Engineer: The target is a DUF3601 domain-containing protein: MQQNNFNDIRIDTGKKIKKIFGNKIRGIEYYDVVEEAGHWSFKIGFFAYDYFYVVFTYELDIIGFSIEVGNGRLISVMNTHNCYSNTDMEAYIRRIVEELELRIPDKYLQTRGWL

The starting binder is a nanobody, numbered sequentially: QVQLVESGGGLVQAGGSLTLSCVASGRTDSINVMGWFRQAPGKEREFVAAIMLIIGSTNYADSVKGRFTISRDDAKNTVYLQMNSLKPEETAVYYCAAKKGFHSTTDPEKYDYWGQGTQVTVSS

Computed backbone of the complex, before any changes:
């Protein structure tokens, strides 16, 4: 597991999201970036499968993926407690891909060439 | 690079309905969110509604939820704001806005393009 400073964490996470999702995402943005002594946080937003708006949140080593379900509300993709410092991020993101695809009709994925 | 033109404003009595339109032109393929804001005299500009153009997800201010509907016609590069059950306190200039980014849809400072506004007056 690689221990990085805050900027390395943000950049590495974004690269892994792009790598693992591949052509299934677009519109990746970084926002709500806070870099203060004792408090590091950021968000990464992107569209997955043109079906979900997905938000990755990092705050004080705690991480999670959520999907937007209307009116700005976010629900977690997985009900797990994860910390960046002890998570295999590539394996985690691949699991998120699987969880998102379970929530998308197979016909839609087939029509778009993602199944 | 994007121009926004609002229409449909006017005078309506309380309890009435009105539909606003906003036509986008120019480099419209670069925008991902369109929204409506309003500003009453002596007040700050406030969020009304927004739509994420890729997925059609909508967001509404609590004060208008259930009464206002934002929708789009992608073929015409147009978004609409259907306003029902209008109240006198909703008298304001209504602005169409658009942004390249897709987060923070309620923050007017994050919007890149603005229309000149259309007046809505709700008489009691």
């Amino acid at each position: 597991m690689q221990q990085n400073n805050f900027n390395d964490i943000r950049i590495d996470t974004g690269k892994k999201i792009k790598k693992i999702f591949g052509n299934k995402i677009r519109g990746i943005e970084y926002y709500d970036v806070v870099e203060e002594a004792g408090h590091w946080s950021f968000k990464i937003g992107f569209f997955a499968y043109d079906y979900f708006y997905v938000v990755f949140t990092y705050e004080l080593d705690i991480i999670g993926f959520s999907i937007e379900v209307g009116n700005g509300r976010l629900i977690s993709v997985m009900n797990t407690h994860n910390c960046y410092s002890n998570t295999d991020m590539e394996a985690y993101i691949r699991r998120i891909v699987e969880e998102l695809e379970l929530r998308i009709p197979d016909k839609y994925l087939q029509t778009r060439g993602w199944l | 690079q994007v121009q926004l033109v609002e229409s449909g404003g006017g005078l309506v009595q309380a309890g009435g309905s009105l539909t606003l339109s906003c036509v986008a032109s120019g480099r419209t393929d670069s925008i991902n969110v369109m929204g409506w804001f309003r500003q009453a005299p002596g007040k700050e500009r406030e969020f009304v509604a927004a739509i994420m153009l890729i997925i059609g997800s909508t967001n509404y201010a609590d004060s208008v939820k259930g009464r206002f509907t934002i929708s789009r016609d992608d073929a015409k590069n147009t978004v609409y704001l259907q306003m029902n059950s209008l109240k006198p306190e909703e008298t304001a200039v209504y602005y169409c806005a658009a942004k390249k980014g897709f987060h923070s849809t309620t923050d007017p400072e994050k919007y890149d393009y603005w229309g000149q506004g259309t007046q809505v007056t709700v008489s009691s």

How does it sit?

Analyst: Every structure and outcome here is computed rather than measured. In CDR2, M52, I54 and I55 gather around target F47, S57 hydrogen-bonds to target E68, and T58 through framework Y60 meet target N71. In CDR3, F102 lies against target G27, E29, F47 and Y53, while H103 touches target E29 and Y31.

Engineer: Judge the first trial, T58→S/H103→R: does binding drop?

Analyst: Yes, predicted binding drops sharply. Serine removes a methyl near target N71, and arginine replaces the ring beside target Y31. No reliable pose emerges, so the cause is unclear.

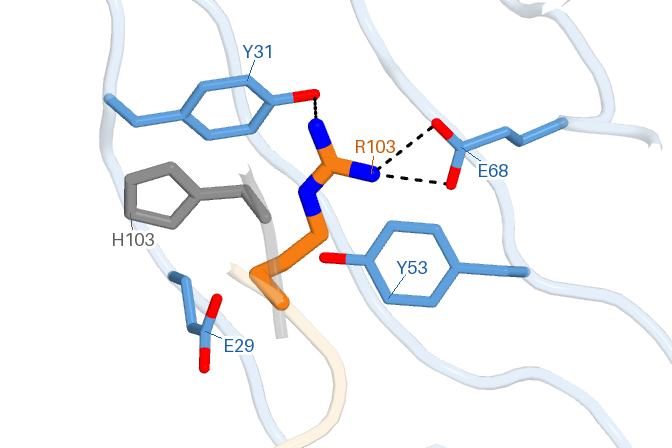
H103→R near target E29 and Y31, with the old side chain gray, the new orange and target residues blue. Dashes in these pictures mark polar contacts in a single prediction; the text counts only contacts that most of the models share.

Engineer: How would you describe the impact of I55→F/F102→L?

Analyst: Negative, the prediction says. Both positions stay hydrophobic but change shape where they met target F47 and Y53. With the pose uncertain, neither can be singled out.

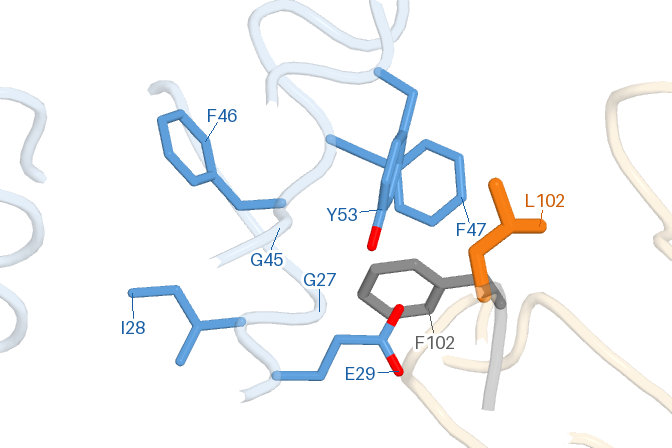
F102→L with target G27, F47 and Y53.

Engineer: Is N59→S/F102→Y an improvement or a regression?

Analyst: A large predicted regression. Serine shortens a side chain that touched target N71, and tyrosine adds a hydroxyl that may crowd position 102. The new contacts are unresolved.

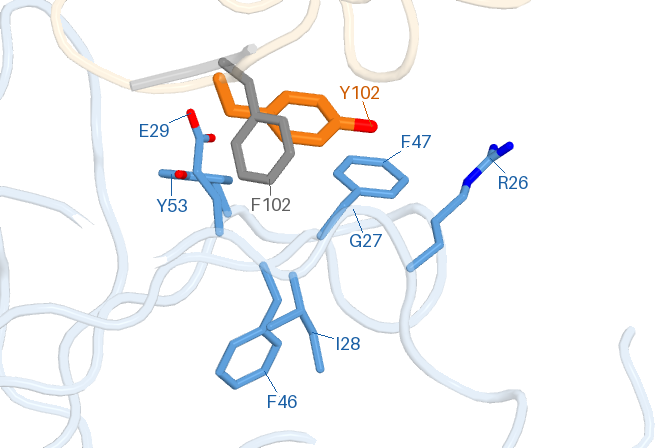
F102→Y with target E29, F47 and Y53.

Engineer: Is I55→K/H103→Y tighter or looser than the running best?

Analyst: Looser, as modelled, with no dependable pose. Lysine brings charge to a position among target F47, Y51 and Y53, which may be costly, but the larger ring at 103 could also matter.

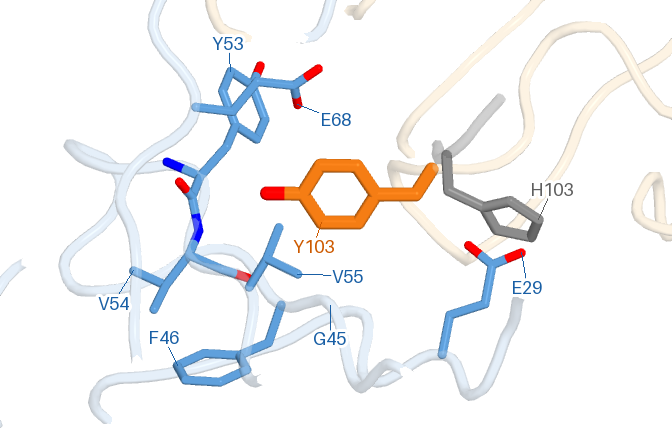
H103→Y with target E29, Y53 and E68.

Engineer: Should I worry about T58→S/S104→L?

Analyst: No, it is expected to enhance binding greatly and becomes the running best. S58 keeps the backbone bond to target N71, and CDR3 position 104 has no lasting contact before or after. Binder K99 gains a salt bridge to target E29, while I54 and I55 lose some packing. The benefit may be indirect, through loop shape.

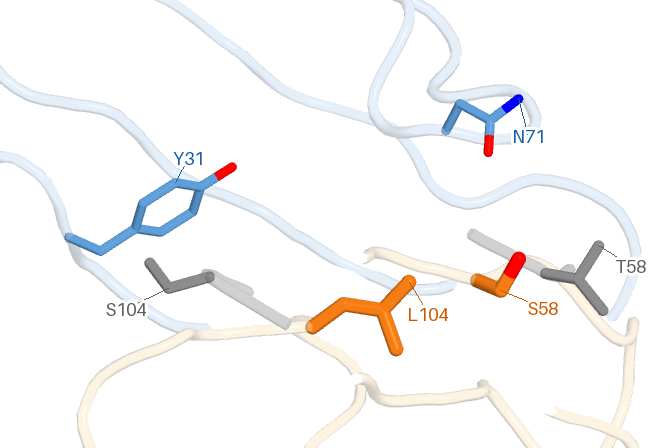
T58→S/S104→L with target Y31 and N71.

Engineer: Does binding survive N32→V/I54→V intact?

Analyst: No, it weakens greatly in the prediction. N32, in CDR1, only grazed target R26, while I54 rested against target F47. Shortening I54 might loosen that packing, but no trustworthy pose shows it.

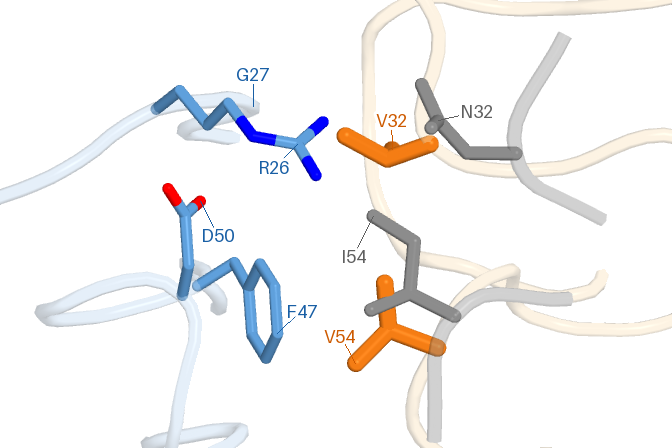
N32→V/I54→V with target R26 and F47.

Engineer: Judge M52→N/H103→P: does binding drop?

Analyst: Yes, steeply, and the modelled pose is unreliable. Asparagine puts a polar group where methionine met target F47 and Y53. Proline lacks a backbone NH, which may break position 103's bond to target E29.

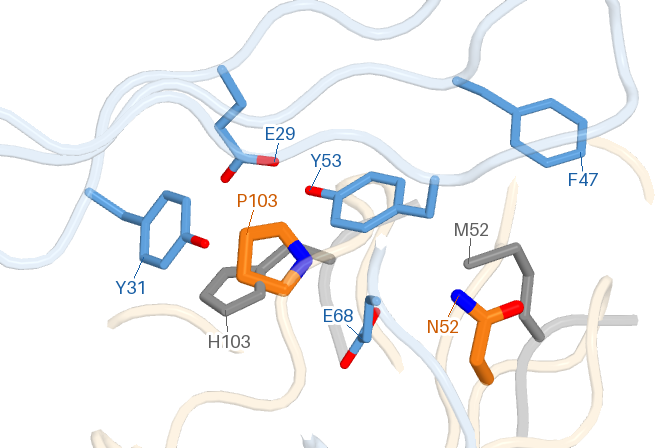
M52→N/H103→P with target E29, F47 and Y53.

Engineer: What is the impact of S58→T/H103→P?

Analyst: Strongly negative, by prediction, with no settled pose. Threonine already bonded to target N71 in the starting design, so proline is the likelier cause.

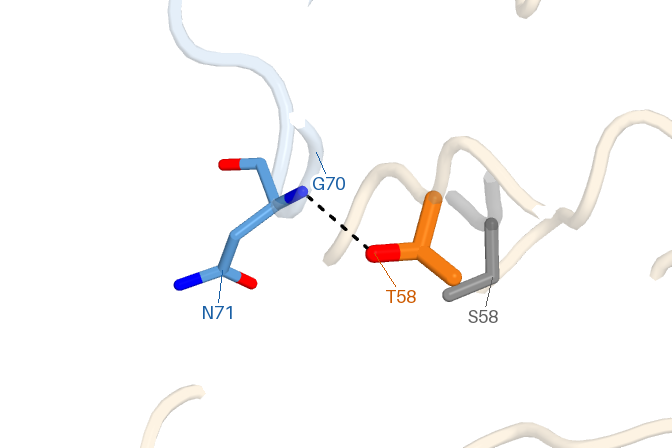
S58→T with target G70 and N71.

Engineer: Is K99→N/F102→Y an improvement or a regression?

Analyst: A large computed regression. Neutral asparagine cannot keep the salt bridge to target E29, and tyrosine again enlarges position 102. The pose is too uncertain to separate them.

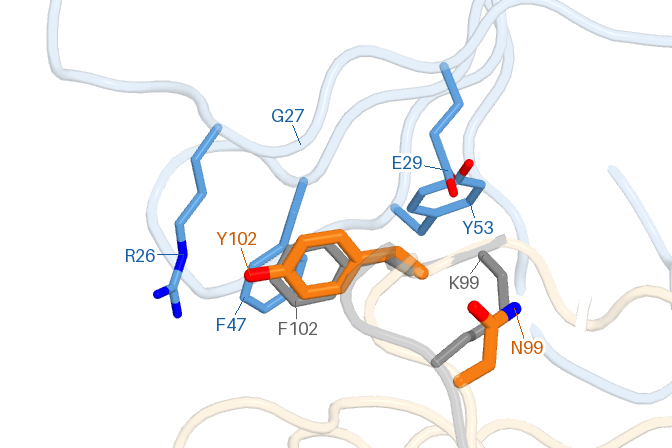
K99→N/F102→Y with target E29, F47 and Y53.

Engineer: Does S58→T/F102→L bind tighter or looser?

Analyst: Tighter, as predicted, so both substitutions carry forward. T58 keeps the bond to target N71. Leucine retains the backbone bond to target E29 and trades contact with target R26 for I28 and F46. I54 and I55 gain packing, although K99's salt bridge disappears. Leucine's earlier loss may therefore reflect I55→F or the different background.

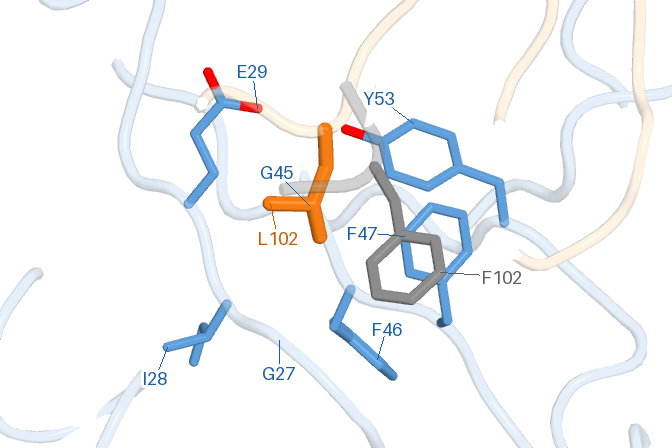
F102→L with target I28, E29, F46 and F47.

Engineer: Should I worry about T58→S/H103→R on this background?

Analyst: Yes, binding is predicted to worsen. S58 loses its bond to target N71. Arginine still touches target Y31 and Y53 but gives up histidine's hydrogen bonds to target E29, so opposite charge alone appears insufficient.

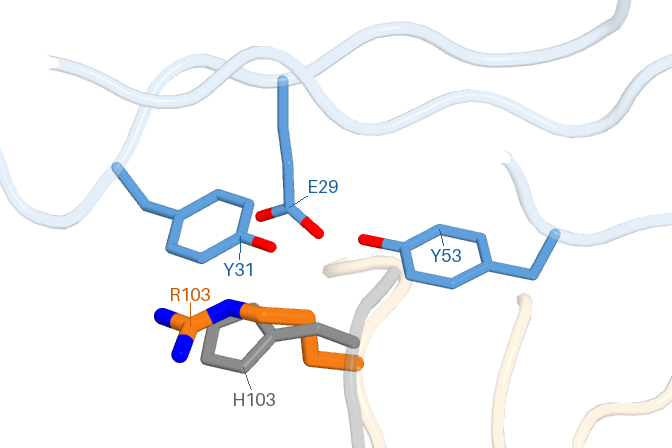
H103→R with target E29, Y31 and Y53.

Engineer: Does binding survive L102→N/H103→R intact?

Analyst: No, computed binding weakens greatly. Asparagine bonds to the backbone of target G27 but loses target I28 and F46. Arginine forms a salt bridge with target D32, apparently a poor exchange for histidine's bonds to target E29.

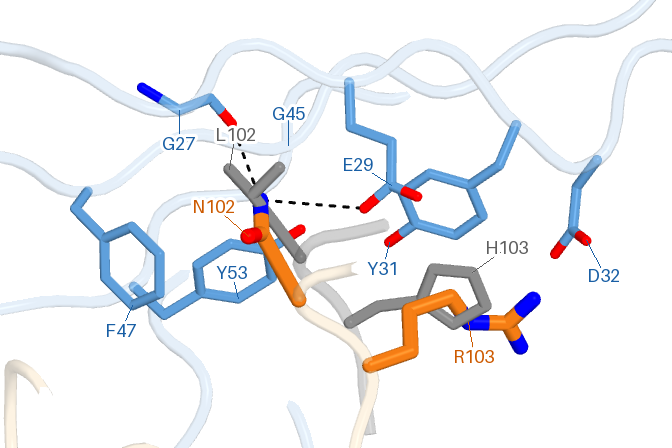
L102→N/H103→R with target G27, E29 and D32.

Engineer: Judge S57→I/L102→S: does binding drop?

Analyst: No, it climbs in the prediction, making this the running best. I57 swaps a hydrogen bond to target E68 for hydrophobic contact with target V69. S102 keeps the bond to target E29 and adds bonds to target Y53 and the G27 backbone. K99's salt bridge returns, and H103 trades one bond to target E29 for a backbone bond to target Y53. Either substitution could drive the gain.

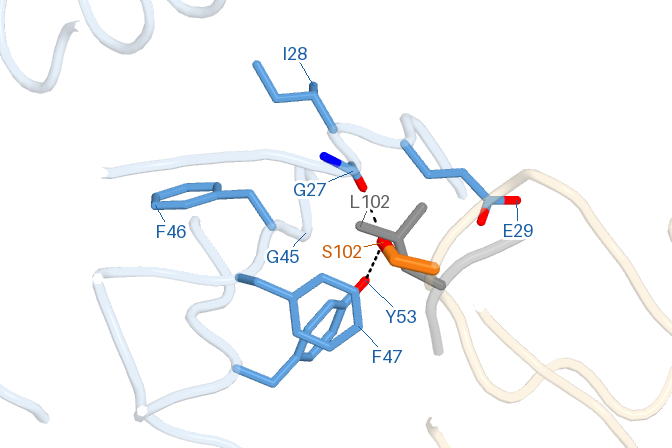
L102→S with target G27, E29 and Y53.

Engineer: How would you describe the impact of M52→S/S102→H?

Analyst: Very negative, as modelled, with no credible pose. Serine probably cannot replace methionine against target F47 and Y53, and histidine may disrupt the hydrogen bonds at 102.

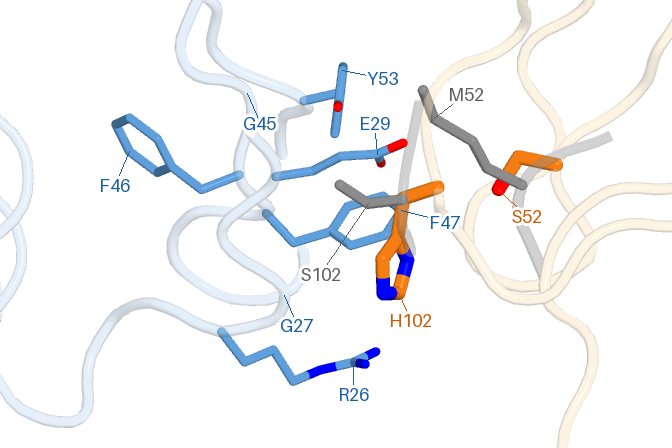
M52→S/S102→H with target G27, F47 and Y53.

Engineer: Is I54→L/S102→R an improvement or a regression?

Analyst: A large predicted regression. Leucine loses contact with target D50. Arginine keeps the backbone bond to target E29 but loses serine's bonds to target G27 and Y53, and H103's bond to target Y53 goes too. A long side chain may fit this network poorly.

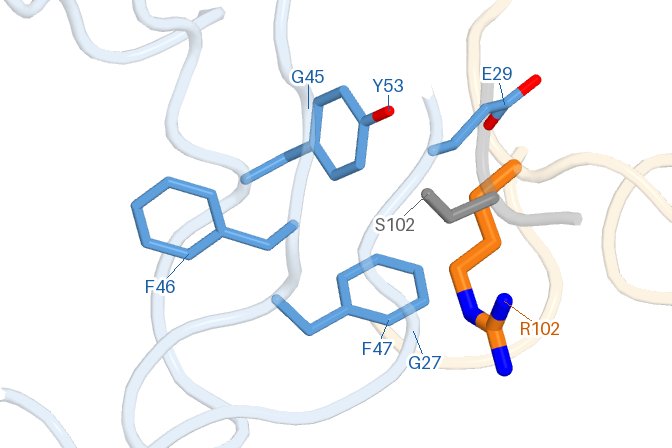
S102→R with target G27, E29 and Y53.

Engineer: Is K99→M/S102→E tighter or looser?

Analyst: Much looser, by prediction. Methionine gives up the salt bridge to target E29, while glutamate loses serine's side-chain bonds and brings negative charge close to that same residue. Attraction probably turns into repulsion.

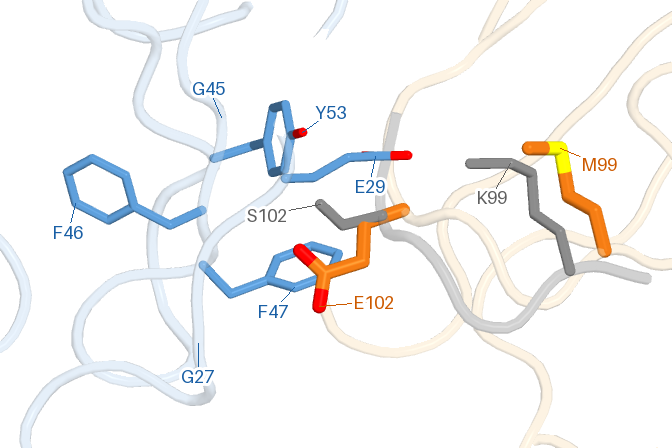
K99→M/S102→E with target E29, F47 and Y53.

Engineer: Should I worry about T58→H/L104→P?

Analyst: Yes, binding is expected to worsen. H58 keeps the backbone bond to target N71, and position 104 loses only a glancing touch with target E68. The contacts don't explain the loss, though proline might distort CDR3.

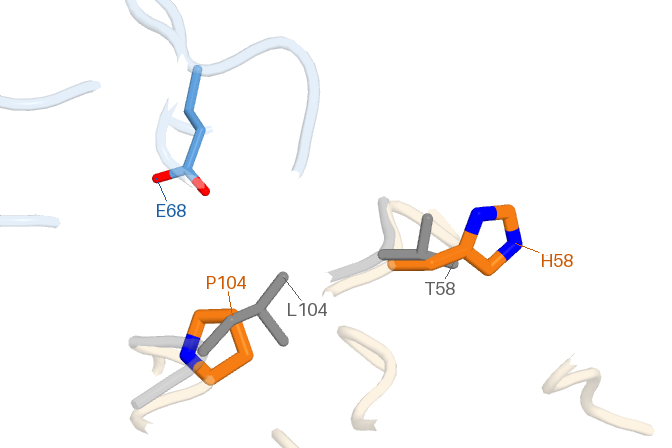
T58→H/L104→P with target E68.

Engineer: Which design is best overall?

Analyst: The one carrying S57→I/F102→S/S104→L, with T58 restored. It has a confidently modelled interface and is predicted to bind far better than the start: QVQLVESGGGLVQAGGSLTLSCVASGRTDSINVMGWFRQAPGKEREFVAAIMLIIGITNYADSVKGRFTISRDDAKNTVYLQMNSLKPEETAVYYCAAKKGSHLTTDPEKYDYWGQGTQVTVSS

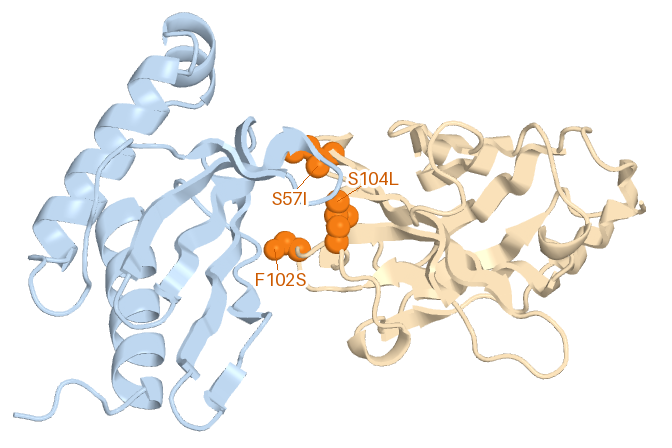
The final complex, target pale blue and binder pale orange, with side chains that differ from the start as orange spheres.

Engineer: What does this target want from a binder?

Analyst: The predictions favor hydrophobic M52, I54 and I55 around target F47 and its neighbors, I57 against target V69, and backbone bonds from positions 58 and 60 to target N71. In CDR3, they favor K99 opposite target E29, histidine at 103, and a small hydroxyl at 102 bonding to target G27 and Y53, although leucine also serves there. Leucine at 104 accompanies the large early gain without a firm contact.

They disfavor polar replacements at 52, charge at 55, tyrosine, histidine, asparagine or charged residues at 102, any tested replacement of H103, and proline at 104. Because the substitutions come in pairs, each single-position preference remains an inference.